# A nanobody against a Pentatominae E3 ubiquitin-protein ligase

The starting design was a 115-residue nanobody against an E3 ubiquitin-protein ligase from Pentatominae, possibly a single domain of it.

Target: MSQIVLKCRQCRKQLLDSTISPILSGHNSVLDAKSIIYPYCDNDCEDIINSLYLEETSFPEWILSSVDEAGWKKGKVKCPKCSARVGSFDFVSGRKCKCNENVLPPLHLIKSKVDFQLIETLD

Starting design: QVQLQESGGGLVQPGGSLRLSCAASGSISSLIFVGWYRQPPGKQREWVATITFADRITYADSVKGRFAISRDNAKNTVYLQMNDLKPEDTAVYYCNAYKRGQLSWGQGTQVTVSS

Computed backbone of the complex, before any changes:
Amino acid sequence: MSQIVLKCRQCRKQLLDSTISPILSGHNSVLDAKSIIYPYCDNDCEDIINSLYLEETSFPEWILSSVDEAGWKKGKVKCPKCSARVGSFDFVSGRKCKCNENVLPPLHLIKSKVDFQLIETLD
Amino acid sequence: QVQLQESGGGLVQPGGSLRLSCAASGSISSLIFVGWYRQPPGKQREWVATITFADRITYADSVKGRFAISRDNAKNTVYLQMNDLKPEDTAVYYCNAYKRGQLSWGQGTQVTVSS
């Protein structure tokens, strides 16, 4: 099973570990490493290509704290070390994917603001 | 397809109390969060309080210490206990709920605080 670690592109602070915090597509499916490296979308679902979404029940504590402070409304996701913006969240608007099939998960990281590292396990 | 119905609004004197209910058509234990919002006359809808699946609770500053959000999973209902009500609390109160892939809103219940 592959492990993905996301790091802040600016300061290299580790932001999450996919074995603890699963990474989702804009269609709410858990992504593996291949899907992140080689994203696939049948339609004009560019958000899947440019964004990494997180599962609410497994947010890392630094994200959960920020979301709590915002009352689960709207906000920016900022690196806990250097404060660079790495994503955003919006639990209120119910934004849909461009394909109009799904409400997007409310919190995403911006692919260009993070570096990811694949760690392959030998199981 | 979660349907939400608010109830418990009404007319109350300043300093009084009301308890709002947000009843869900499905199990509320599967919801990521339930929130309360209000829309005062002539103003934009504003956030009031949120309770999450892990019972993490947050309040807007304007209601802290006066309002309490809670839930009863057996009744599939989230409550907003409103104490020490003020004329500024007059609004239509809405609940919303988020489940992965679905955001739902109720129709609202009117709360009027007037002497």
């Amino acid at each position: 099973m592959s492990q993905i670690v996301l790091k802040c592109r600016q300061c290299r602070k580790q932001l999450l570990d996919s074995t603890i915090s699963p990474i989702l597509s804009g269609h709410n499916s858990v992504l593996d490493a291949k899907s992140i490296i080689y994203p696939y979308c049948d339609n004009d679902c560019e958000d899947i290509i440019n964004s990494l979404y997180l599962e609410e029940t497994s947010f890392p504590e630094w994200i959960l704290s920020s979301v709590d402070e915002a009352g689960w409304k709207k906000g920016k996701v900022k690196c806990p070390k250097c404060s660079a913006r790495v994503g955003s969240f919006d639990f209120v608007s119910g934004r849909k994917c461009k394909c109009n099939e799904n409400v997007l998960p409310p919190l995403h990281l911006i692919k260009s603001k993070v570096d990811f590292q694949l760690i392959e396990t030998l199981d | 397809q979660v349907q939400l119905q608010e109830s418990g609004g009404g007319l109350v004197q300043p300093g009084g109390s009301l308890r709002l209910s947000c009843a869900a058509s499905g199990s509320i234990s599967s919801l990521i969060f339930v929130g309360w919002y209000r829309q005062p006359p002539g103003k934009q809808r504003e956030w009031v309080a949120t309770i999450t699946f892990a019972d993490r609770i947050t309040y807007a500053d304007s209601v802290k210490g006066r309002f309490a959000i809670s839930r009863d999973n057996a009744k599939n209902t989230v409550y907003l206990q409103m104490n020490d009500l003020k004329p500024e609390d007059t609004a239509v109160y809405y609940c919303n709920a988020y489940k992965r892939g679905q955001l739902s809103w109720g129709q609202g219940t009117q709360v009027t605080v007037s002497s």

All structures and binding effects here were a prediction model's estimates, presumably reasonable but never measured. Residues were numbered sequentially along each chain, not by an antibody scheme.

The binder's Ile32, Phe33, Thr50 and Thr52 gathered around target Trp72, with Phe33 also meeting target Phe91 and framework Trp47 resting on target Gly71. In CDR2, Phe53 lay against target Thr57 and Thr58 against target Asp68, while Arg56 touched target Leu64 and formed a salt bridge with Asp68. In CDR3, Tyr98 hydrogen-bonded to target Glu56 and leaned on target Pro106, and Leu103 met target Val92.

## The CDR2 and CDR3 contacts

Trial 1 put lysine in place of the binder's Arg100. Against the target, this form was predicted to perform about on a par with the current lead, the starting design, and was not kept. Arginine only grazed target Asn28 and Glu55, and lysine made no lasting contact, so there was apparently little to lose.

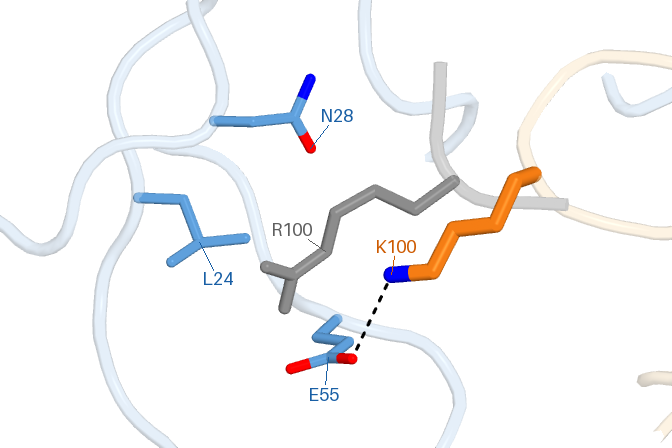
Lysine (orange) in place of binder Arg100 (gray), with target Leu24, Asn28 and Glu55 (blue). Each close-up shows one of several predicted models, with close polar atoms joined by dashes; some don't hold up in repeat predictions, and the text doesn't count them.

Trial 2 put glutamine in place of Thr58. By the model's reckoning, the variant was a weaker binder than the current lead, and it was dropped. Threonine had rested on target Asp68, whereas the variant could not be placed reliably. A short, branched side chain may have fitted there better than a long, flexible one.

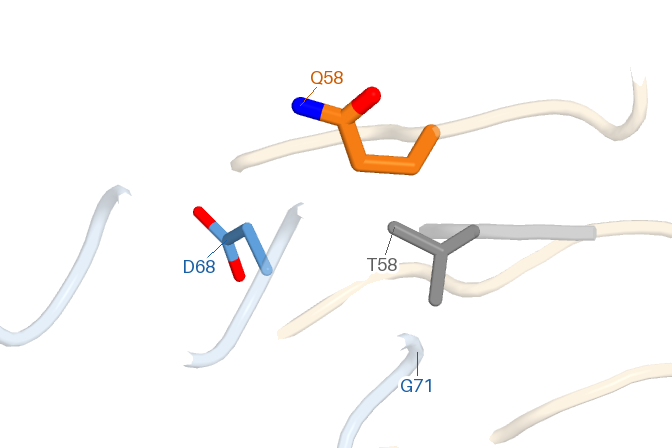
Glutamine in place of binder Thr58, with target Asp68 and Gly71.

Trial 3 put arginine in place of Phe53. Its predicted affinity came out behind the current lead's, and it was set aside. The ring had covered target Thr57, and with arginine no dependable binding arrangement emerged. A flexible, charged chain was probably a poor substitute for that flat, nonpolar surface.

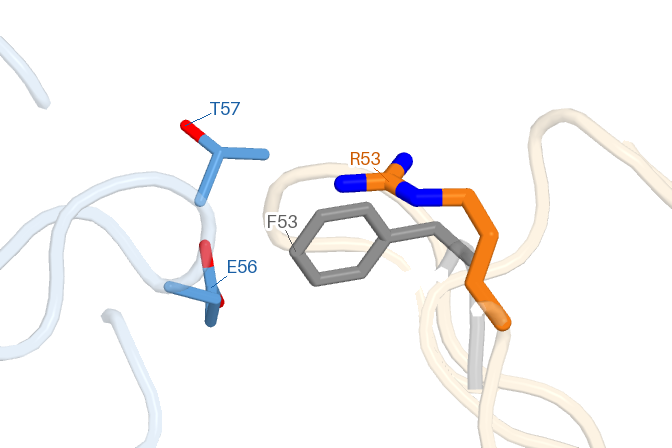
Arginine in place of binder Phe53, with target Glu56 and Thr57.

Trial 4 combined leucine in place of Phe53 with tyrosine in place of Gly101. Versus the current lead, predicted binding was weaker, and neither was kept. Leucine removed the ring beside target Thr57, while tyrosine added bulk where glycine had brushed target Val103. The variant's position was uncertain, and either change could have been responsible.

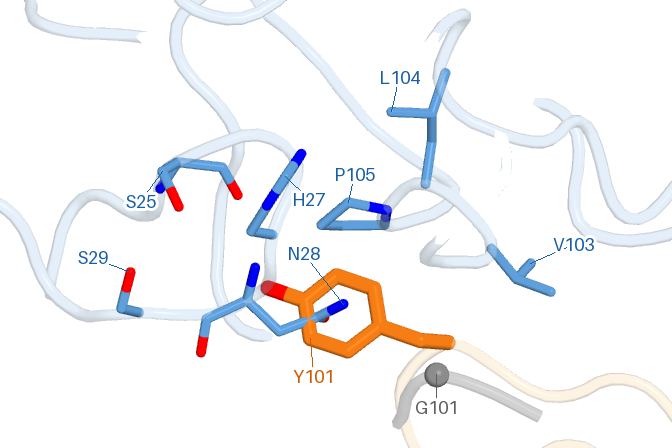
Tyrosine in place of binder Gly101, laid onto the earlier design's pose, with target residues including His27, Asn28, Val103 and Pro105.

Trial 5 paired isoleucine in place of Ala54 with alanine in place of Leu103. In the model this looked like a worse binder than the current lead, and it was discarded. Ala54 had made no stable contact, but Leu103 had lain against target Val92. Shortening it may have cost hydrophobic contact, though the complex was too uncertain to separate the changes.

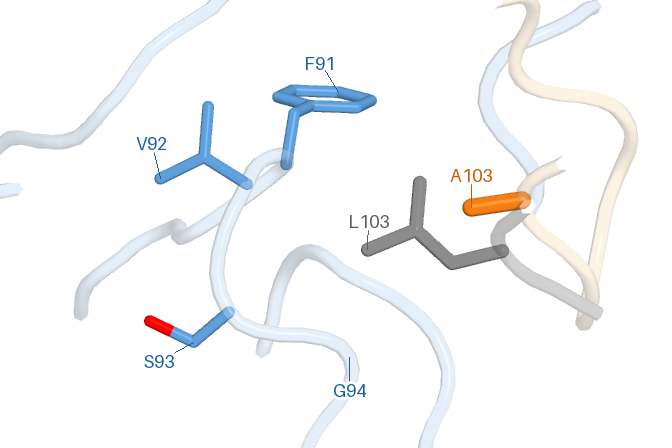
Alanine in place of binder Leu103, with target Phe91, Val92, Ser93 and Gly94.

Trial 6 introduced arginine in place of Thr52 and proline in place of Arg100. This form was predicted to perform worse than the current lead and was not retained. It found no convincing seat on the target. Arginine may have crowded target Trp72, where threonine had fitted, or proline may have constrained CDR3 near target Asn28 and Glu55.

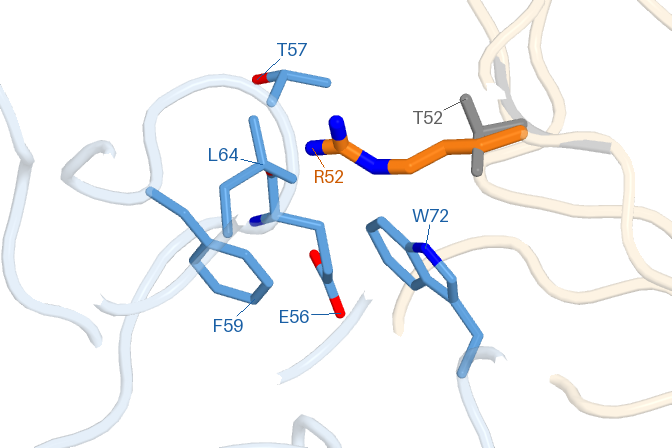
Arginine in place of binder Thr52, laid onto the earlier design's pose, with target residues including Thr57, Leu64 and Trp72.

## The target helix at Leu64 and Asp68

Trial 7 put phenylalanine in place of Leu31 and arginine in place of Ala54. By the model's reckoning, the variant was a stronger binder than the current lead, and both changes were carried forward. Position 31 had no persistent target contact before or after, whereas Arg54 newly reached target Leu64. Its long, positive side chain plausibly suited this acidic stretch, although its contribution was not isolated.

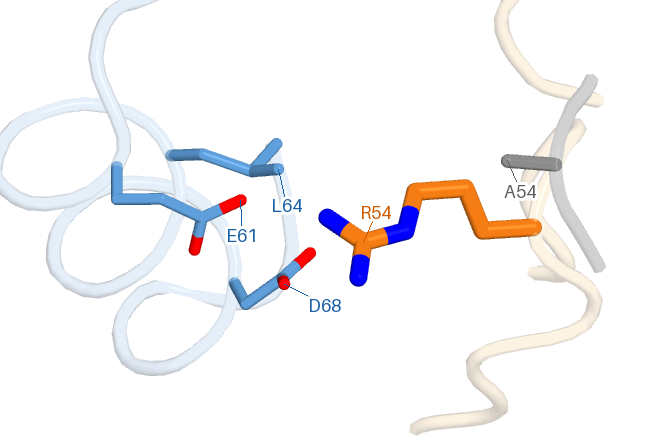
Arginine in place of binder Ala54, with target Glu61, Leu64 and Asp68.

Trial 8 put isoleucine in place of the new Arg54. Its computed affinity came out behind the current lead's, so arginine stayed. Arginine had leaned on target Leu64, but the isoleucine variant had no well-defined placement. Hydrophobicity apparently could not replace reach or charge, and the same isoleucine may have hurt trial 5.

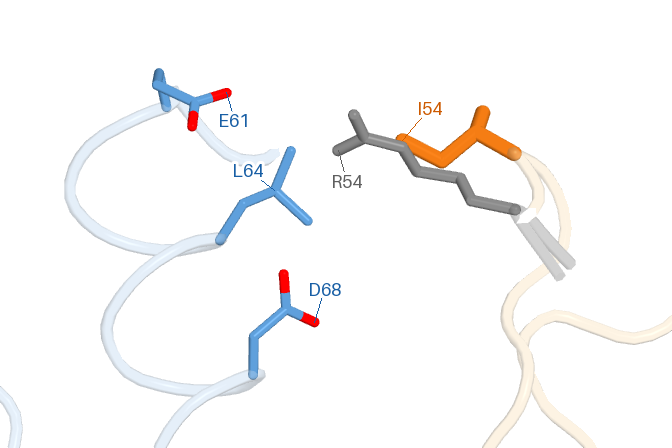
Isoleucine in place of binder Arg54, with target Glu61, Leu64 and Asp68.

## Around target Trp72 and Glu56

Trial 9 combined glutamate in place of Ile32 with glutamine in place of Thr50. Versus the current lead, predicted binding was far weaker, and both were dropped. Both original residues had bordered target Trp72, and the variant could not be positioned with confidence. Glutamate may have been repelled by target Glu56, which Ile32 had also touched, or glutamine may have been too long.

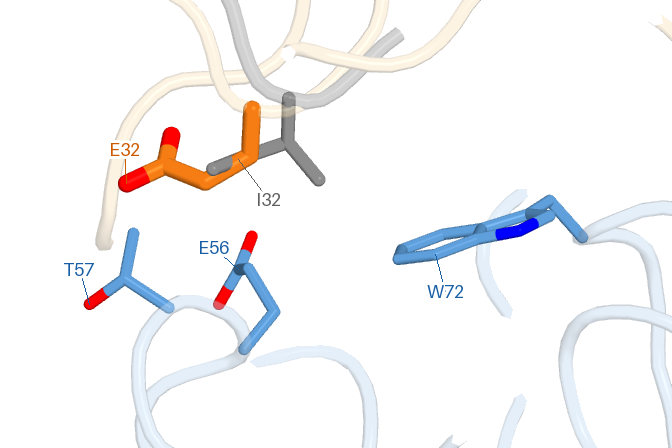
Glutamate in place of binder Ile32, with target Glu56, Thr57 and Trp72.

Trial 10 put valine in place of Ile32. In the model this looked like a far better binder than the current lead, and it took over that role. Valine, one carbon smaller, kept the contacts with target Glu56 and Trp72, while binder Gly101 gained a backbone-to-backbone hydrogen bond with target Val103. The trim perhaps let the nanobody settle better, but the local contacts did not explain so large a gain.

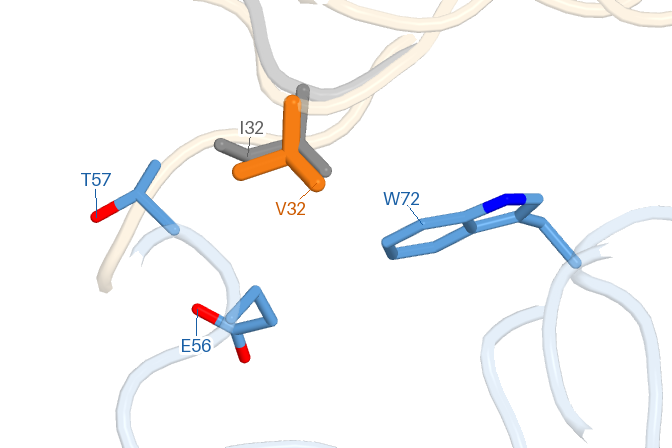
Valine in place of binder Ile32, with target Glu56, Thr57 and Trp72.

## Charged contacts at target Glu55 and Asp68

Trial 11 again put lysine in place of Arg100. This form was predicted to perform far worse than the current lead and was rejected. By now arginine lay against target Leu24 and Asn28, hydrogen-bonded to the Asn28 backbone and formed a salt bridge with target Glu55. Lysine merely touched Asn28, and binder Thr50 lost a hydrogen bond to the backbone of target Gly71. Unlike in trial 1, arginine's broad guanidinium group seemed to be doing work that charge alone could not.

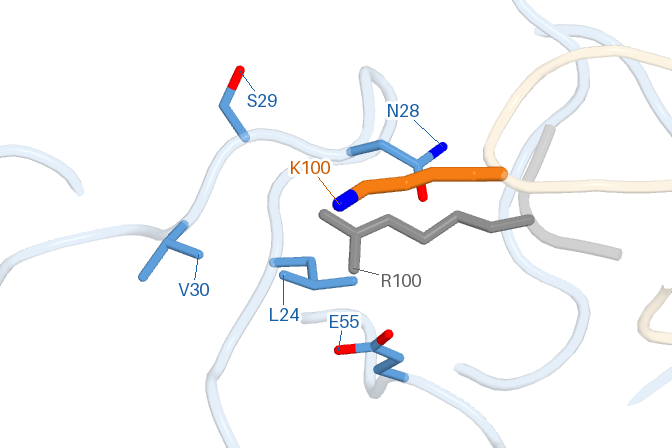
Lysine in place of binder Arg100, with target residues including Leu24, Asn28 and Glu55.

Trial 12 put lysine in place of Arg56. By the model's reckoning, the variant bound more strongly than the current lead, and it was adopted. Lysine stayed against target Asp68 but lacked arginine's salt bridge. The contacts did not account for the improvement, though they suggested that this bridge was dispensable.

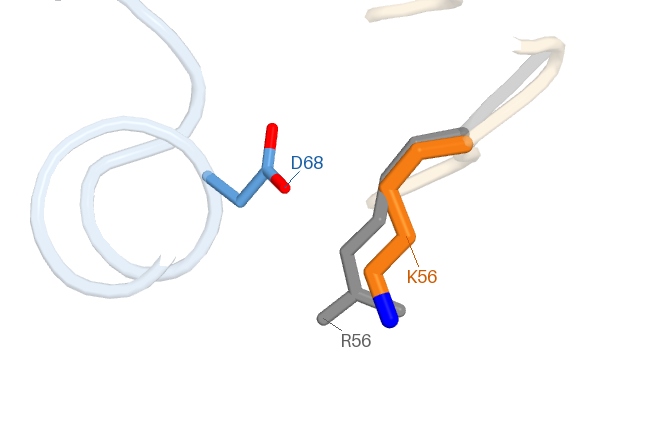
Lysine in place of binder Arg56, with target Asp68.

## Aromatic contacts at target Thr57 and Phe91

Trial 13 paired tryptophan in place of Phe53 with phenylalanine in place of Tyr98. Predicted affinity came out ahead of the current lead's, and both were kept. The larger ring at 53 held target Thr57 and also reached target Trp72. Phe98 gave up tyrosine's hydrogen bond to target Glu56 but still lay against target Glu56, Phe91 and Pro106, while binder Arg54 left target Leu64. Added aromatic contact may have outweighed these losses, but neither change was tested alone.

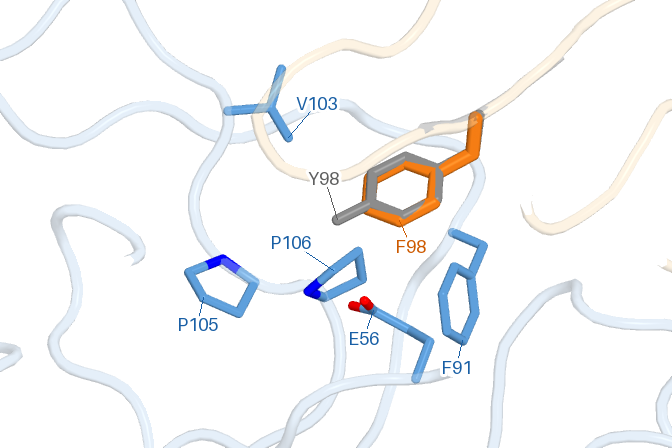
Phenylalanine in place of binder Tyr98, with target residues including Glu56, Phe91 and Pro106.

## The target backbone at Val103, Gly71 and Asn28

Trial 14 put leucine in place of both Trp53 and Gly101. Versus the current lead, modelled binding was far weaker, and neither was retained. Leu53 lost the ring's hold on target Thr57 and Trp72. Leu101 touched target Asn28 and Pro105 but lacked glycine's backbone bond to target Val103.

Elsewhere, binder Arg100 let go of target Asn28, and Trp47 of target Gly71. Binder Arg54 gained contact with target Leu64 and a salt bridge to Asp68, and binder Trp105 met target Val92, evidently without making up the difference.

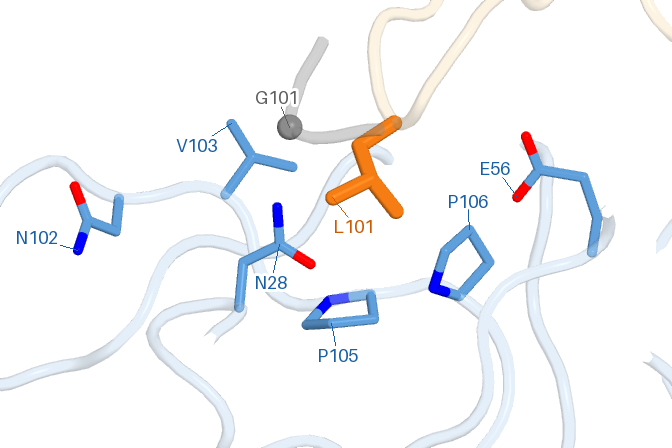
Leucine in place of binder Gly101, with target residues including Asn28, Val103 and Pro105.

Trial 15 put tryptophan in place of Thr50. In the prediction it looked like a far worse binder than the current lead, so threonine stayed. Threonine had nestled against target Gly71 and Trp72 and hydrogen-bonded to the Gly71 backbone. The variant gave no trustworthy complex, probably because the bulky ring did not fit and the hydroxyl was gone.

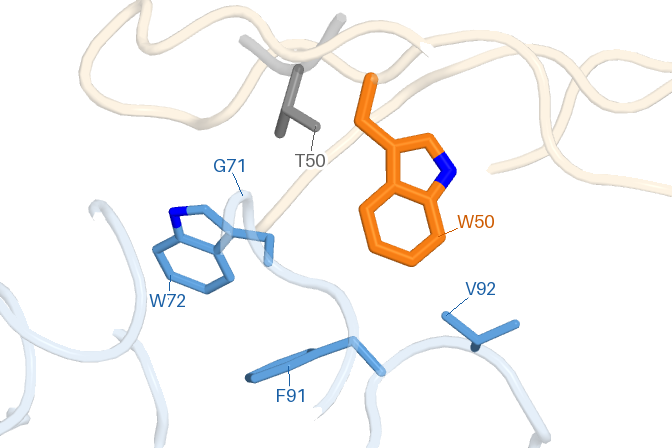
Tryptophan in place of binder Thr50, with target Gly71, Trp72, Phe91 and Val92.

Trial 16 combined tyrosine in place of Lys56 with tryptophan in place of Gly101. This form was predicted to perform worse than the current lead and was dropped. Tyrosine kept the contact with target Asp68. Trp101 spread over target Leu24, Asn28, Pro105 and Pro106, and Arg54 engaged the target helix as in trial 14. Again, however, the backbone bond to target Val103 disappeared and Arg100 left target Asn28, suggesting that bulk at 101 displaced more useful interactions.

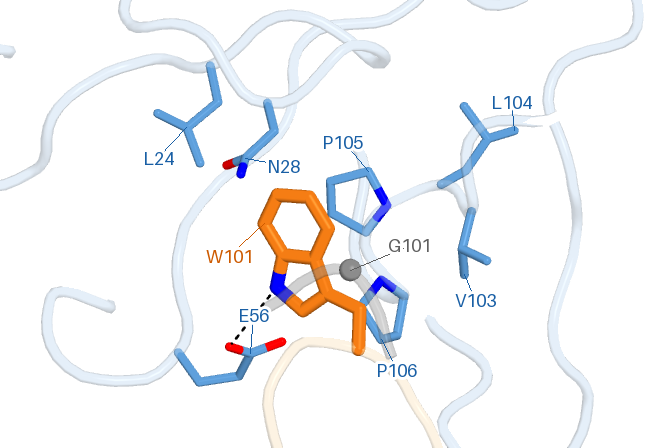
Tryptophan in place of binder Gly101, with target residues including Leu24, Asn28, Val103 and Pro105.

Trial 17 put lysine in place of Arg100 on this newer background. Its expected affinity came out behind the current lead's, and arginine remained. Arginine had rested on target Asn28 and bonded to its backbone, whereas lysine held no consistent contact. Binder Arg54 regained target Leu64, but Gly101 lost its bond to target Val103, hinting that positions 100 and 101 supported each other.

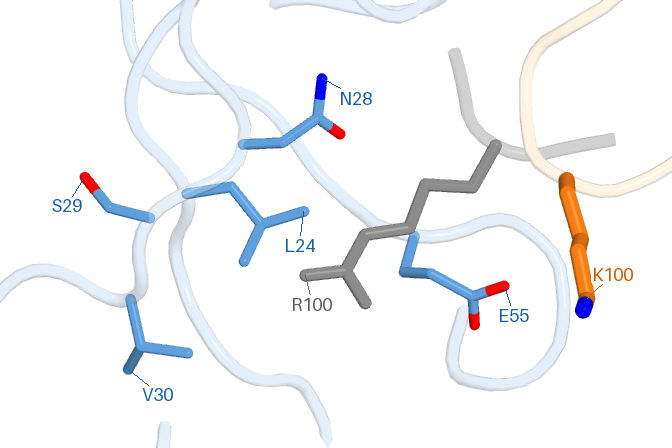
Lysine in place of binder Arg100, with target Leu24, Asn28, Ser29, Val30 and Glu55.

## The whole interface

The best design was the one from trial 13: QVQLQESGGGLVQPGGSLRLSCAASGSISSFVFVGWYRQPPGKQREWVATITWRDKITYADSVKGRFAISRDNAKNTVYLQMNDLKPEDTAVYYCNAFKRGQLSWGQGTQVTVSS

It differed from the start by Phe31, Val32, Trp53, Arg54, Lys56 and Phe98. It was predicted to bind far better than the starting design, through a confidently modelled interface.

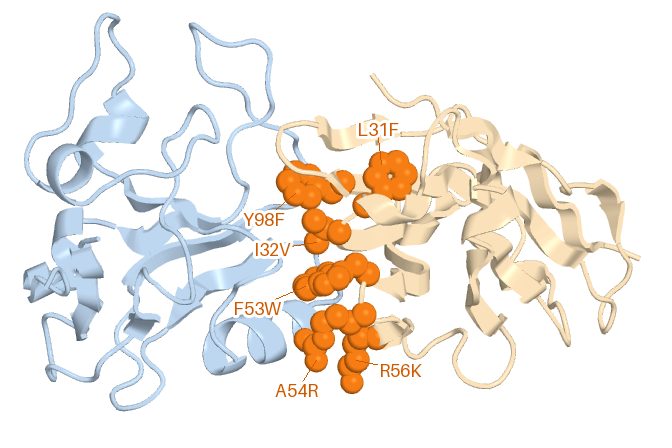
The final complex, with the target pale blue, the binder pale orange and the side chains that differ from the start as orange spheres.

The predictions favored a close-fitting collar around target Trp72, made of the binder's compact Val32, Thr50 and Thr52 and aromatic Phe33 and Trp53. Nearby, a ring at 98 covered target Glu56, Phe91 and Pro106 without needing a hydroxyl, Leu103 met target Val92 and Gly94, and the unvaried Trp47 met target Gly71 and Lys73. Toward the target helix, they preferred lysine to arginine at binder position 56, arginine to isoleucine at 54 and threonine to glutamine at 58. In CDR3 they favored arginine at 100 and glycine at 101, hydrogen-bonded to the target backbone at Asn28 and Val103 respectively.

They disfavored lysine at 100 once arginine was engaged there, larger side chains at 50 and loss of the ring at 53. Glutamate at 32, arginine at 52, proline at 100, bulk at 101 and alanine at 103 also looked worth avoiding, though these were seen only in paired changes. Overall, the modelled target favored snug packing and intact backbone hydrogen bonds over extra side-chain contact gained at their expense.